Engineer: A phenylalanine in a target loop sits among several of the binder's hydrophobic side chains. It belongs to an IS110 family transposase from Flavobacteriaceae, possibly a single domain of it.

The target sequence is: MNTQQTACPKLYIGIDIHKRSWKVHCATDLFAGKSLSMSPDPKQLHSYVSKHFKEYEVTVAYEAGCCGYHAHRCFESYGWRSLVVNPADIHRKGKEKHTKTDKIDAQLIARELRDNRLRSIIVPDRKRE

The starting 77-residue minibinder is: SREEERRREILREILRENEPELSEAEIEERARRGERLYAELSREGITFREFLLRIVGRMLKAMGNEPTFRFDMREVN

Modelled complex:
């Protein structure tokens, strides 16, 4: 296994995107993390991450279907790895699948991202849209 | 190694203090992930004390916790 690249602490961000606000969950290798609400603005998330998680390797994900790809393209422009995820590919763990809610939230997305259980859909190149 | 186990125990204590809702199994898994992260960073010259103060402390601060370590940091390498 090639381990010659500089190691960085990793930040895993799940976003529950809505028109008027984002629910954001930030998880790390060590901690389950924290949820916060913010304006639906990639610049505000970038400012938060730059302030609190400088030098982290950032991966971010949100569910396809609600908001197009503007946020995704912004996240990539920040140098982050960004995934847009098909809802069908997001699975709750055993007993949680039997609870009263099927809703996918930011914490679930971040956890699945940290555990490397998500894959991105192919996002169209913006020059061809 | 004994040093790895000591470092994991320190990480477990930090986790218990800061995320009391986690089960012991979850704490053990997080401590192992933290030890792996430290091991990778140590190849770039960071000591475990620097890891706790700089990396773990920033994580705690970002989560709204003031970083407080209940052990004597002078005894951590």
């Amino acid at each position: 296994m090639n381990t010659q690249q500089t190691a960085c602490p990793k930040l895993y961000i799940g976003i529950d995107i809505h028109k008027r606000s984002w629910k954001v969950h930030c998880a790390t290798d060590l901690f389950a993390g924290k949820s916060l609400s913010m304006s639906p603005d990639p610049k505000q998330l970038h400012s938060y991450v730059s302030k609190h998680f400088k030098e982290y390797e950032v991966t971010v994900a949100y569910e396809a279907g609600c908001c197009g790809y503007h946020a995704h393209r912004c996240f990539e422009s920040y140098g982050w790895r960004s995934l847009v995820v098909n809802p069908a590919d997001i699975h709750r763990k055993g007993k949680e699948k039997h609870t009263k809610t099927d809703k996918i939230d930011a914490q679930l997305i971040a956890r699945e991202l940290r555990d490397n259980r998500l894959r991105s859909i192919i996002v169209p190149d913006r020059k061809r849209e | 190694s004994r040093e790895e186990e000591r470092r994991r125990e320190i990480l477990r204590e930090i986790l218990r203090e800061n995320e009391p809702e986690l089960s012991e199994a979850e704490i053990e898994e997080r401590a192992r992930r933290g030890e792996r992260l430290y091991a990778e960073l140590s190849r770039e010259g960071i000591t475990f004390r620097e890891f706790l103060l700089r990396i773990v402390g920033r994580m705690l601060k970002a989560m709204g916790n003031e970083p407080t370590f209940r052990f004597d940091m002078r005894e951590v390498n």

What surrounds that ring?

Analyst: It is target Phe31, and binder helices 1 and 3 enclose it and neighbouring Leu30. Helix 2 reaches target Ala7, Pro9 and Asp29. All structures and binding effects here are computed, not measured. Each variant is compared with the incumbent, the best design so far.

Engineer: What does p.Glu44Gln do in binder helix 2?

Analyst: Predicted affinity is essentially unchanged, so the starting design stays. Glutamate only grazes target Thr6, while the neutral glutamine rests against Ala7, an exchange that brings no clear benefit here.

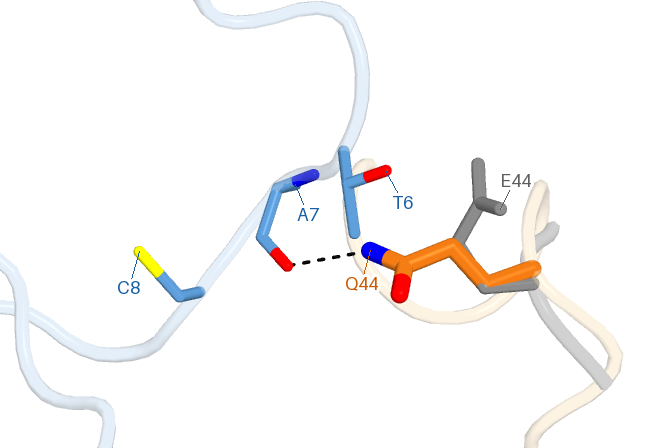
The p.Glu44Gln mutation near target Thr6, Ala7 and Cys8, with the old side chain gray, the new one orange and target residues blue. Only one of the repeated predictions is pictured each time, with dashes for its possible hydrogen bonds; the description keeps to bonds found in a majority of the models.

Engineer: And p.Arg58Pro, in helix 3?

Analyst: Predicted affinity rises sharply, and this becomes the incumbent. Arginine only brushes target His52 and Lys54, and proline makes no lasting contact, but binder Met63 gains one with target Phe53. The benefit may be indirect: proline restricts the backbone and could reseat the helix, while also removing a positive charge near Lys54.

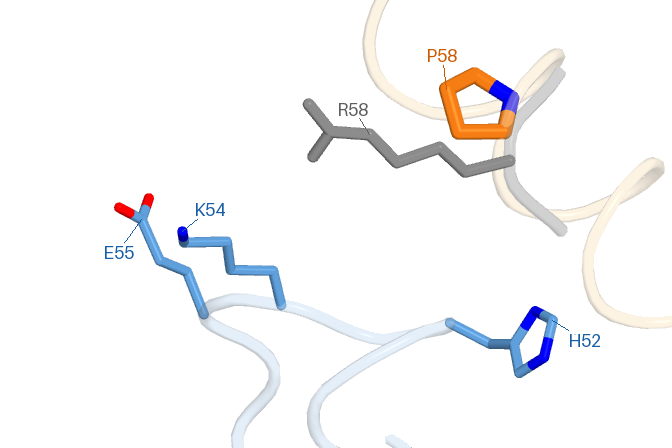
The p.Arg58Pro mutation beside target His52, Lys54 and Glu55.

Engineer: What about p.Ile55Lys, in the same helix?

Analyst: Predicted affinity is much lower, so it is dropped. Lysine gains a salt bridge to target Glu55 and a backbone hydrogen bond to Tyr56, but gives up isoleucine's contact with Pro9. Binder Met59 also leaves target Leu30, and Met63 leaves Phe53. The polar gains apparently cannot repay the lost hydrophobic packing.

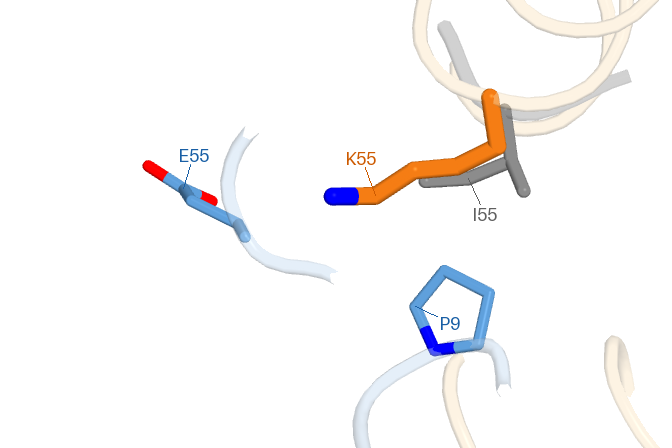
The p.Ile55Lys mutation with target Pro9 and Glu55.

Engineer: How does p.Glu19Leu fare, in the loop after helix 1?

Analyst: Predicted affinity falls steeply, and the incumbent stands. Glutamate lies against target Phe31 and Ala32 and hydrogen-bonds to the backbone of Ala32 and Gly33. Leucine keeps only the Phe31 contact. Its side chain cannot hydrogen-bond, which probably leaves this stretch of target backbone without an anchor.

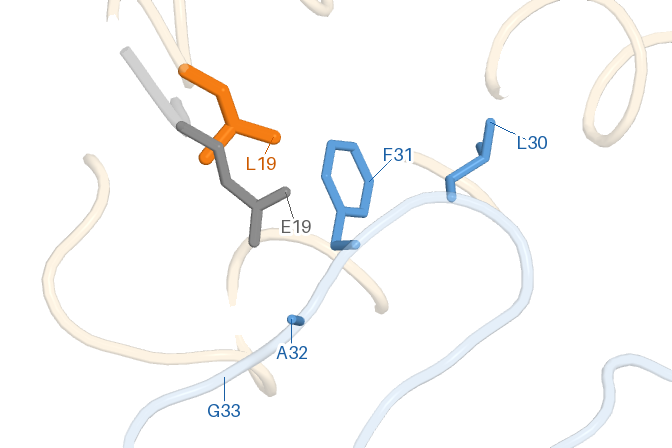
The p.Glu19Leu mutation alongside target Leu30, Phe31, Ala32 and Gly33.

Engineer: What happens with p.Glu44Pro?

Analyst: Predicted affinity hardly moves, and the mutation is not kept. Glutamate touches target Thr6 in this incumbent, whereas proline has no persistent partner, and binder Met63 slips off target Phe53. Neither contact seems essential.

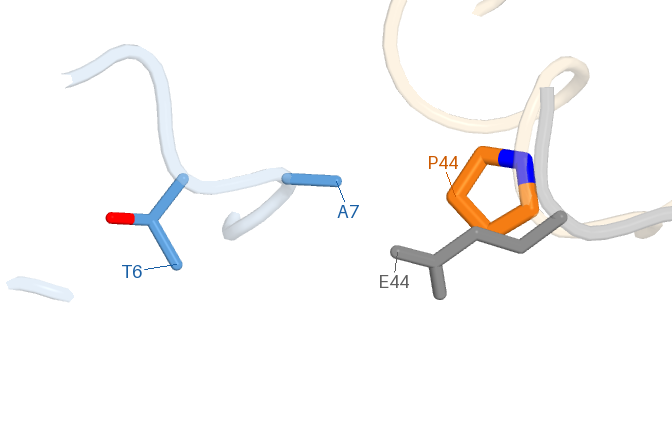
The p.Glu44Pro mutation near target Thr6 and Ala7.

Engineer: And p.Glu44Gln, now alongside Pro58?

Analyst: Predicted affinity is much higher, making this the incumbent. Glutamine trades the contact with target Thr6 for a hydrogen bond to the Ala7 backbone, something its amide can donate and a carboxylate cannot. Binder Ile55 and Met63 also gain backbone hydrogen bonds to target Tyr56 and Lys34, respectively. The same mutation made no difference earlier, so its value appears to depend on Pro58.

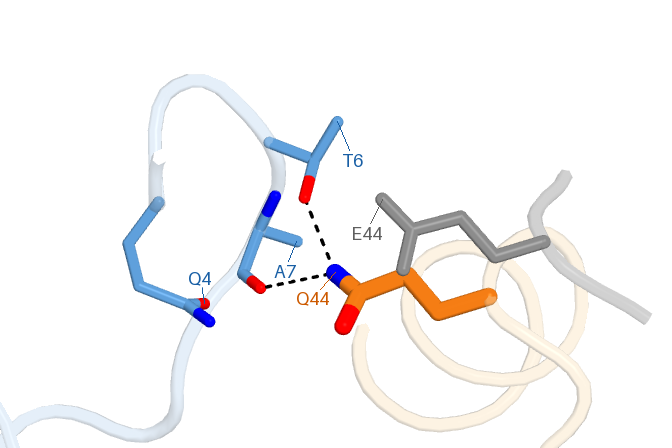
The p.Glu44Gln mutation with target Gln4, Thr6 and Ala7.

Engineer: What comes of p.Leu11Ile, in helix 1?

Analyst: Predicted affinity drops heavily, so leucine stays. Either side chain only skims target Leu30, but binder Leu15 and Val56 both lose hold of that residue. Isoleucine branches closer to the backbone, which may disturb how these neighbours fit.

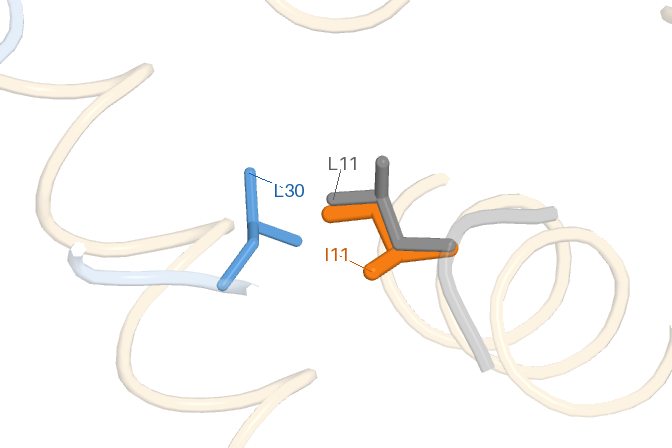
The p.Leu11Ile mutation near target Leu30.

Engineer: And the same swap in helix 2, p.Leu37Ile?

Analyst: There is a large fall in predicted affinity, and it is set aside. Leucine covers target Pro9, whereas isoleucine meets Asp29, a poorer partner for a hydrocarbon. Binder Glu19 also loses its bond to target Gly33, and Val56 its contact with Leu30. Shape seems to matter even at equal size.

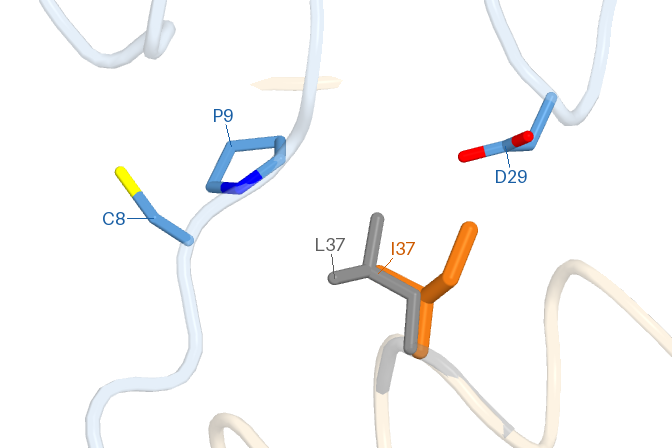
The p.Leu37Ile mutation among target Cys8, Pro9 and Asp29.

Engineer: What does p.Ile55Tyr give?

Analyst: Predicted affinity holds about level, so the incumbent keeps isoleucine. Tyrosine preserves the contacts with target Pro9 and Tyr56, including the backbone bond to Tyr56, and adds a hydrogen bond to Glu55. An aromatic ring can apparently supply the nonpolar surface, though the extra bond brings no evident gain.

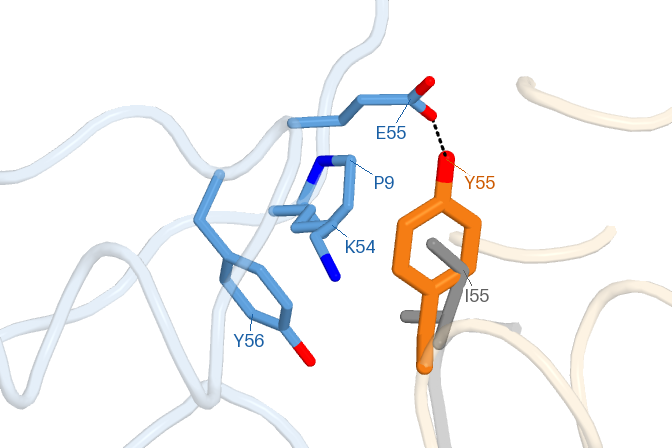
The p.Ile55Tyr mutation with target Pro9, Lys54, Glu55 and Tyr56.

Engineer: Binder Arg30, in helix 2, lies near the like charge of target Arg114. What does p.Arg30Ile do?

Analyst: Predicted affinity is far lower, and arginine is retained. Arginine touches target Leu30 and Ala32 and hydrogen-bonds to the Phe31 backbone, while isoleucine reaches only Leu30. The binder shifts, with its Ile14 and Glu19 coming away from Phe31. Those losses seem to outweigh any relief from repulsion.

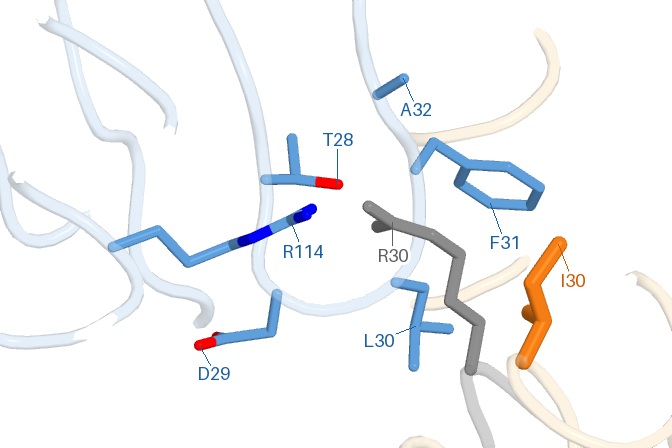
The p.Arg30Ile mutation facing target Thr28 through Ala32 and Arg114.

Engineer: And with a ring there, p.Arg30Tyr?

Analyst: Predicted affinity falls a long way, leaving the incumbent in place. Tyrosine contacts target Leu30, Phe31, Ala32 and Arg114, even hydrogen-bonding to Arg114. Yet the bond to the Phe31 backbone is gone, as is binder Ile55's to target Tyr56. Broader contact apparently cannot replace them.

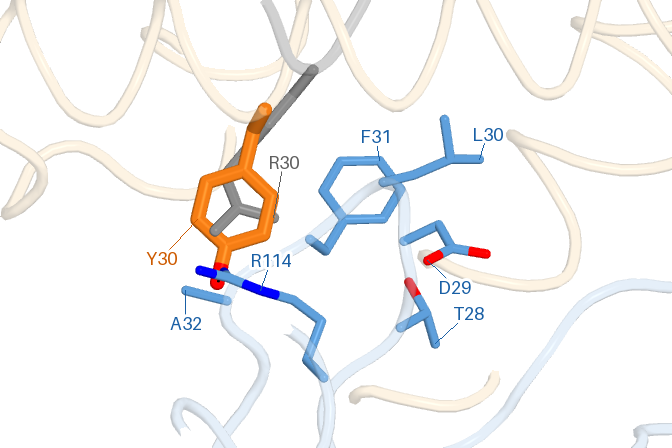
The p.Arg30Tyr mutation facing target Thr28 through Ala32 and Arg114.

Engineer: What about p.Arg30Val?

Analyst: Predicted affinity is much lower, so valine is not adopted. It reaches only target Leu30, and binder Glu19 loses its Ala32 contact and Gly33 bond. Isoleucine, tyrosine and valine all lack arginine's hydrogen bond to the Phe31 backbone, which suggests that this bond helps position the binder.

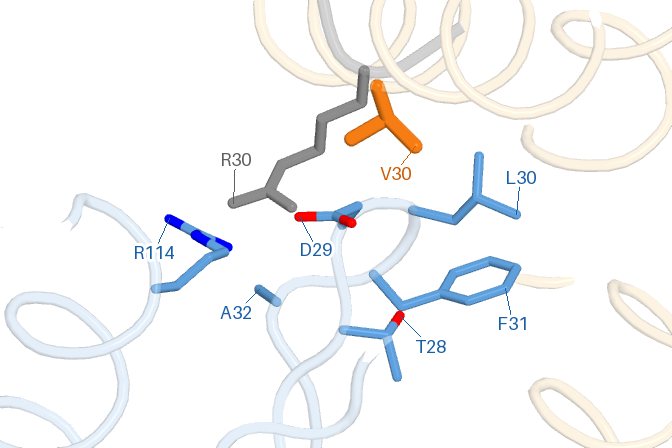
The p.Arg30Val mutation facing target Thr28 through Ala32 and Arg114.

Engineer: How does p.Ile55Lys behave with Gln44 present?

Analyst: Predicted affinity falls sharply, and isoleucine remains. This time lysine keeps the target Pro9 contact while pairing with Glu55, but loses both the packing and the backbone bond at Tyr56. Given that tyrosine is tolerated, the likeliest reading is that a flexible, charged side chain suits this largely nonpolar patch poorly.

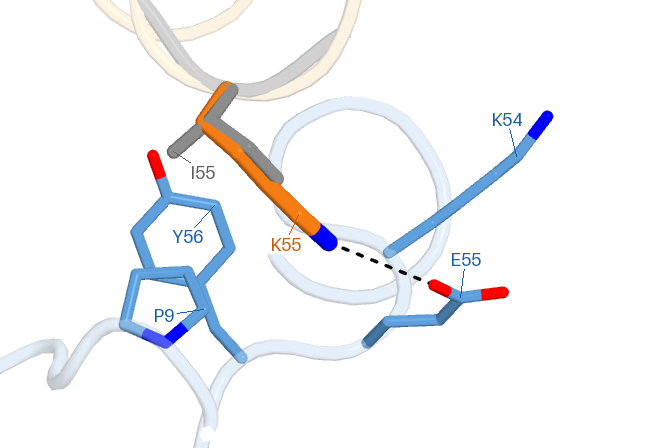
The p.Ile55Lys mutation with target Pro9, Lys54, Glu55 and Tyr56.

Engineer: What of p.Met63Asn, in helix 3?

Analyst: Predicted affinity is substantially lower, so it is not carried forward. Methionine spans target Phe31, Gly33 and Lys34. Asparagine keeps the Gly33 contact and the backbone bond to Lys34 but loses Phe31, and binder Met59 leaves target Phe53. It is probably too short and polar to cover the Phe31 ring.

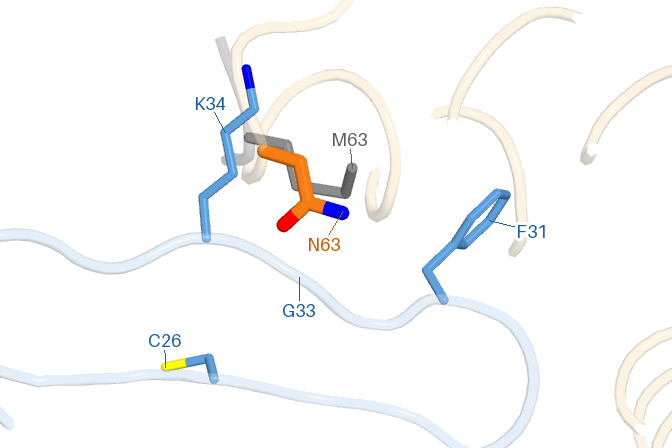
The p.Met63Asn mutation beside target Cys26, Phe31, Gly33 and Lys34.

Engineer: And p.Leu11Ala?

Analyst: Predicted affinity drops markedly, and the incumbent is unchanged. The faint contact with target Leu30 disappears, along with binder Ile55's backbone bond to target Tyr56. So little direct contact hardly explains the loss. Together with the isoleucine variant, it suggests that Leu11 supports the binder's own packing.

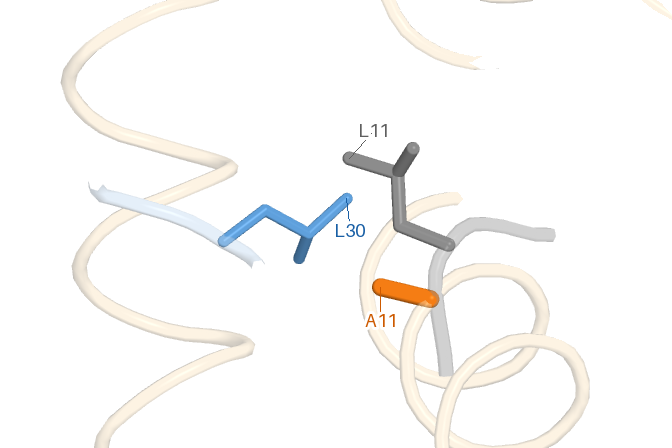
The p.Leu11Ala mutation near target Leu30.

Engineer: What does p.Met63Glu do?

Analyst: Predicted affinity falls greatly, so methionine stays. Glutamate keeps none of methionine's contacts with target Phe31, Gly33 and Lys34, and binder Leu15 comes off target Leu30. Binder Pro58 picks up target Lys34 and Phe53, suggesting that helix 3 sits differently. As with asparagine, a polar group seems ill suited beside Phe31.

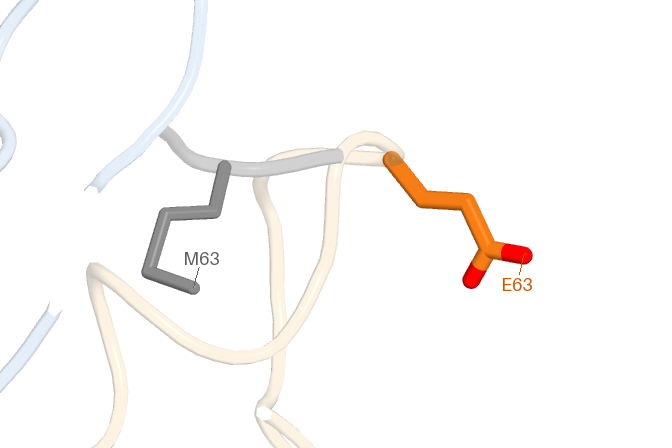
The p.Met63Glu mutation, with the old binder laid onto the new pose and no target residue close enough to be drawn.

Engineer: Which design comes out best overall?

Analyst: The one carrying p.Arg58Pro+p.Glu44Gln. Its predicted affinity is far higher than that of the starting design, and its interface is modelled with confidence.

Its sequence is: SREEERRREILREILRENEPELSEAEIEERARRGERLYAELSRQGITFREFLLRIVGPMLKAMGNEPTFRFDMREVN

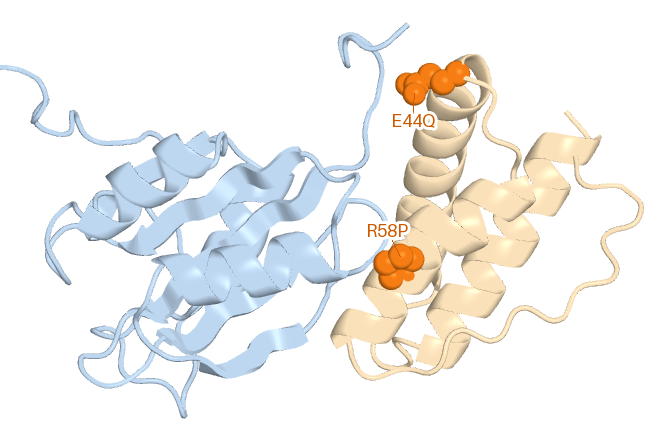
The whole final complex, with the target pale blue, the binder pale orange and the side chains changed by p.Arg58Pro+p.Glu44Gln as orange spheres.

Engineer: So what does this target want from a binder?

Analyst: The predictions favor hydrophobic cover for target Leu30 and Phe31, supplied here by binder Ile14, Leu15, Val56, Met59, Leu60 and Met63, with Leu11 probably supporting them. Near target Pro9, they favor leucine at binder position 37 and isoleucine or tyrosine at 55.

They also favor side chains that hydrogen-bond to the target's loop backbone: binder Glu19 to Ala32 and Gly33, Arg30 to Phe31, and Gln44 to Ala7, the last in company with Pro58.

They argue against trading Glu19 or Arg30 for nonpolar or aromatic residues, putting lysine at 55 or polar residues at 63, and reshaping the leucines at 11 and 37. A new salt bridge or one less repulsion is not expected to make up for lost packing and backbone bonds.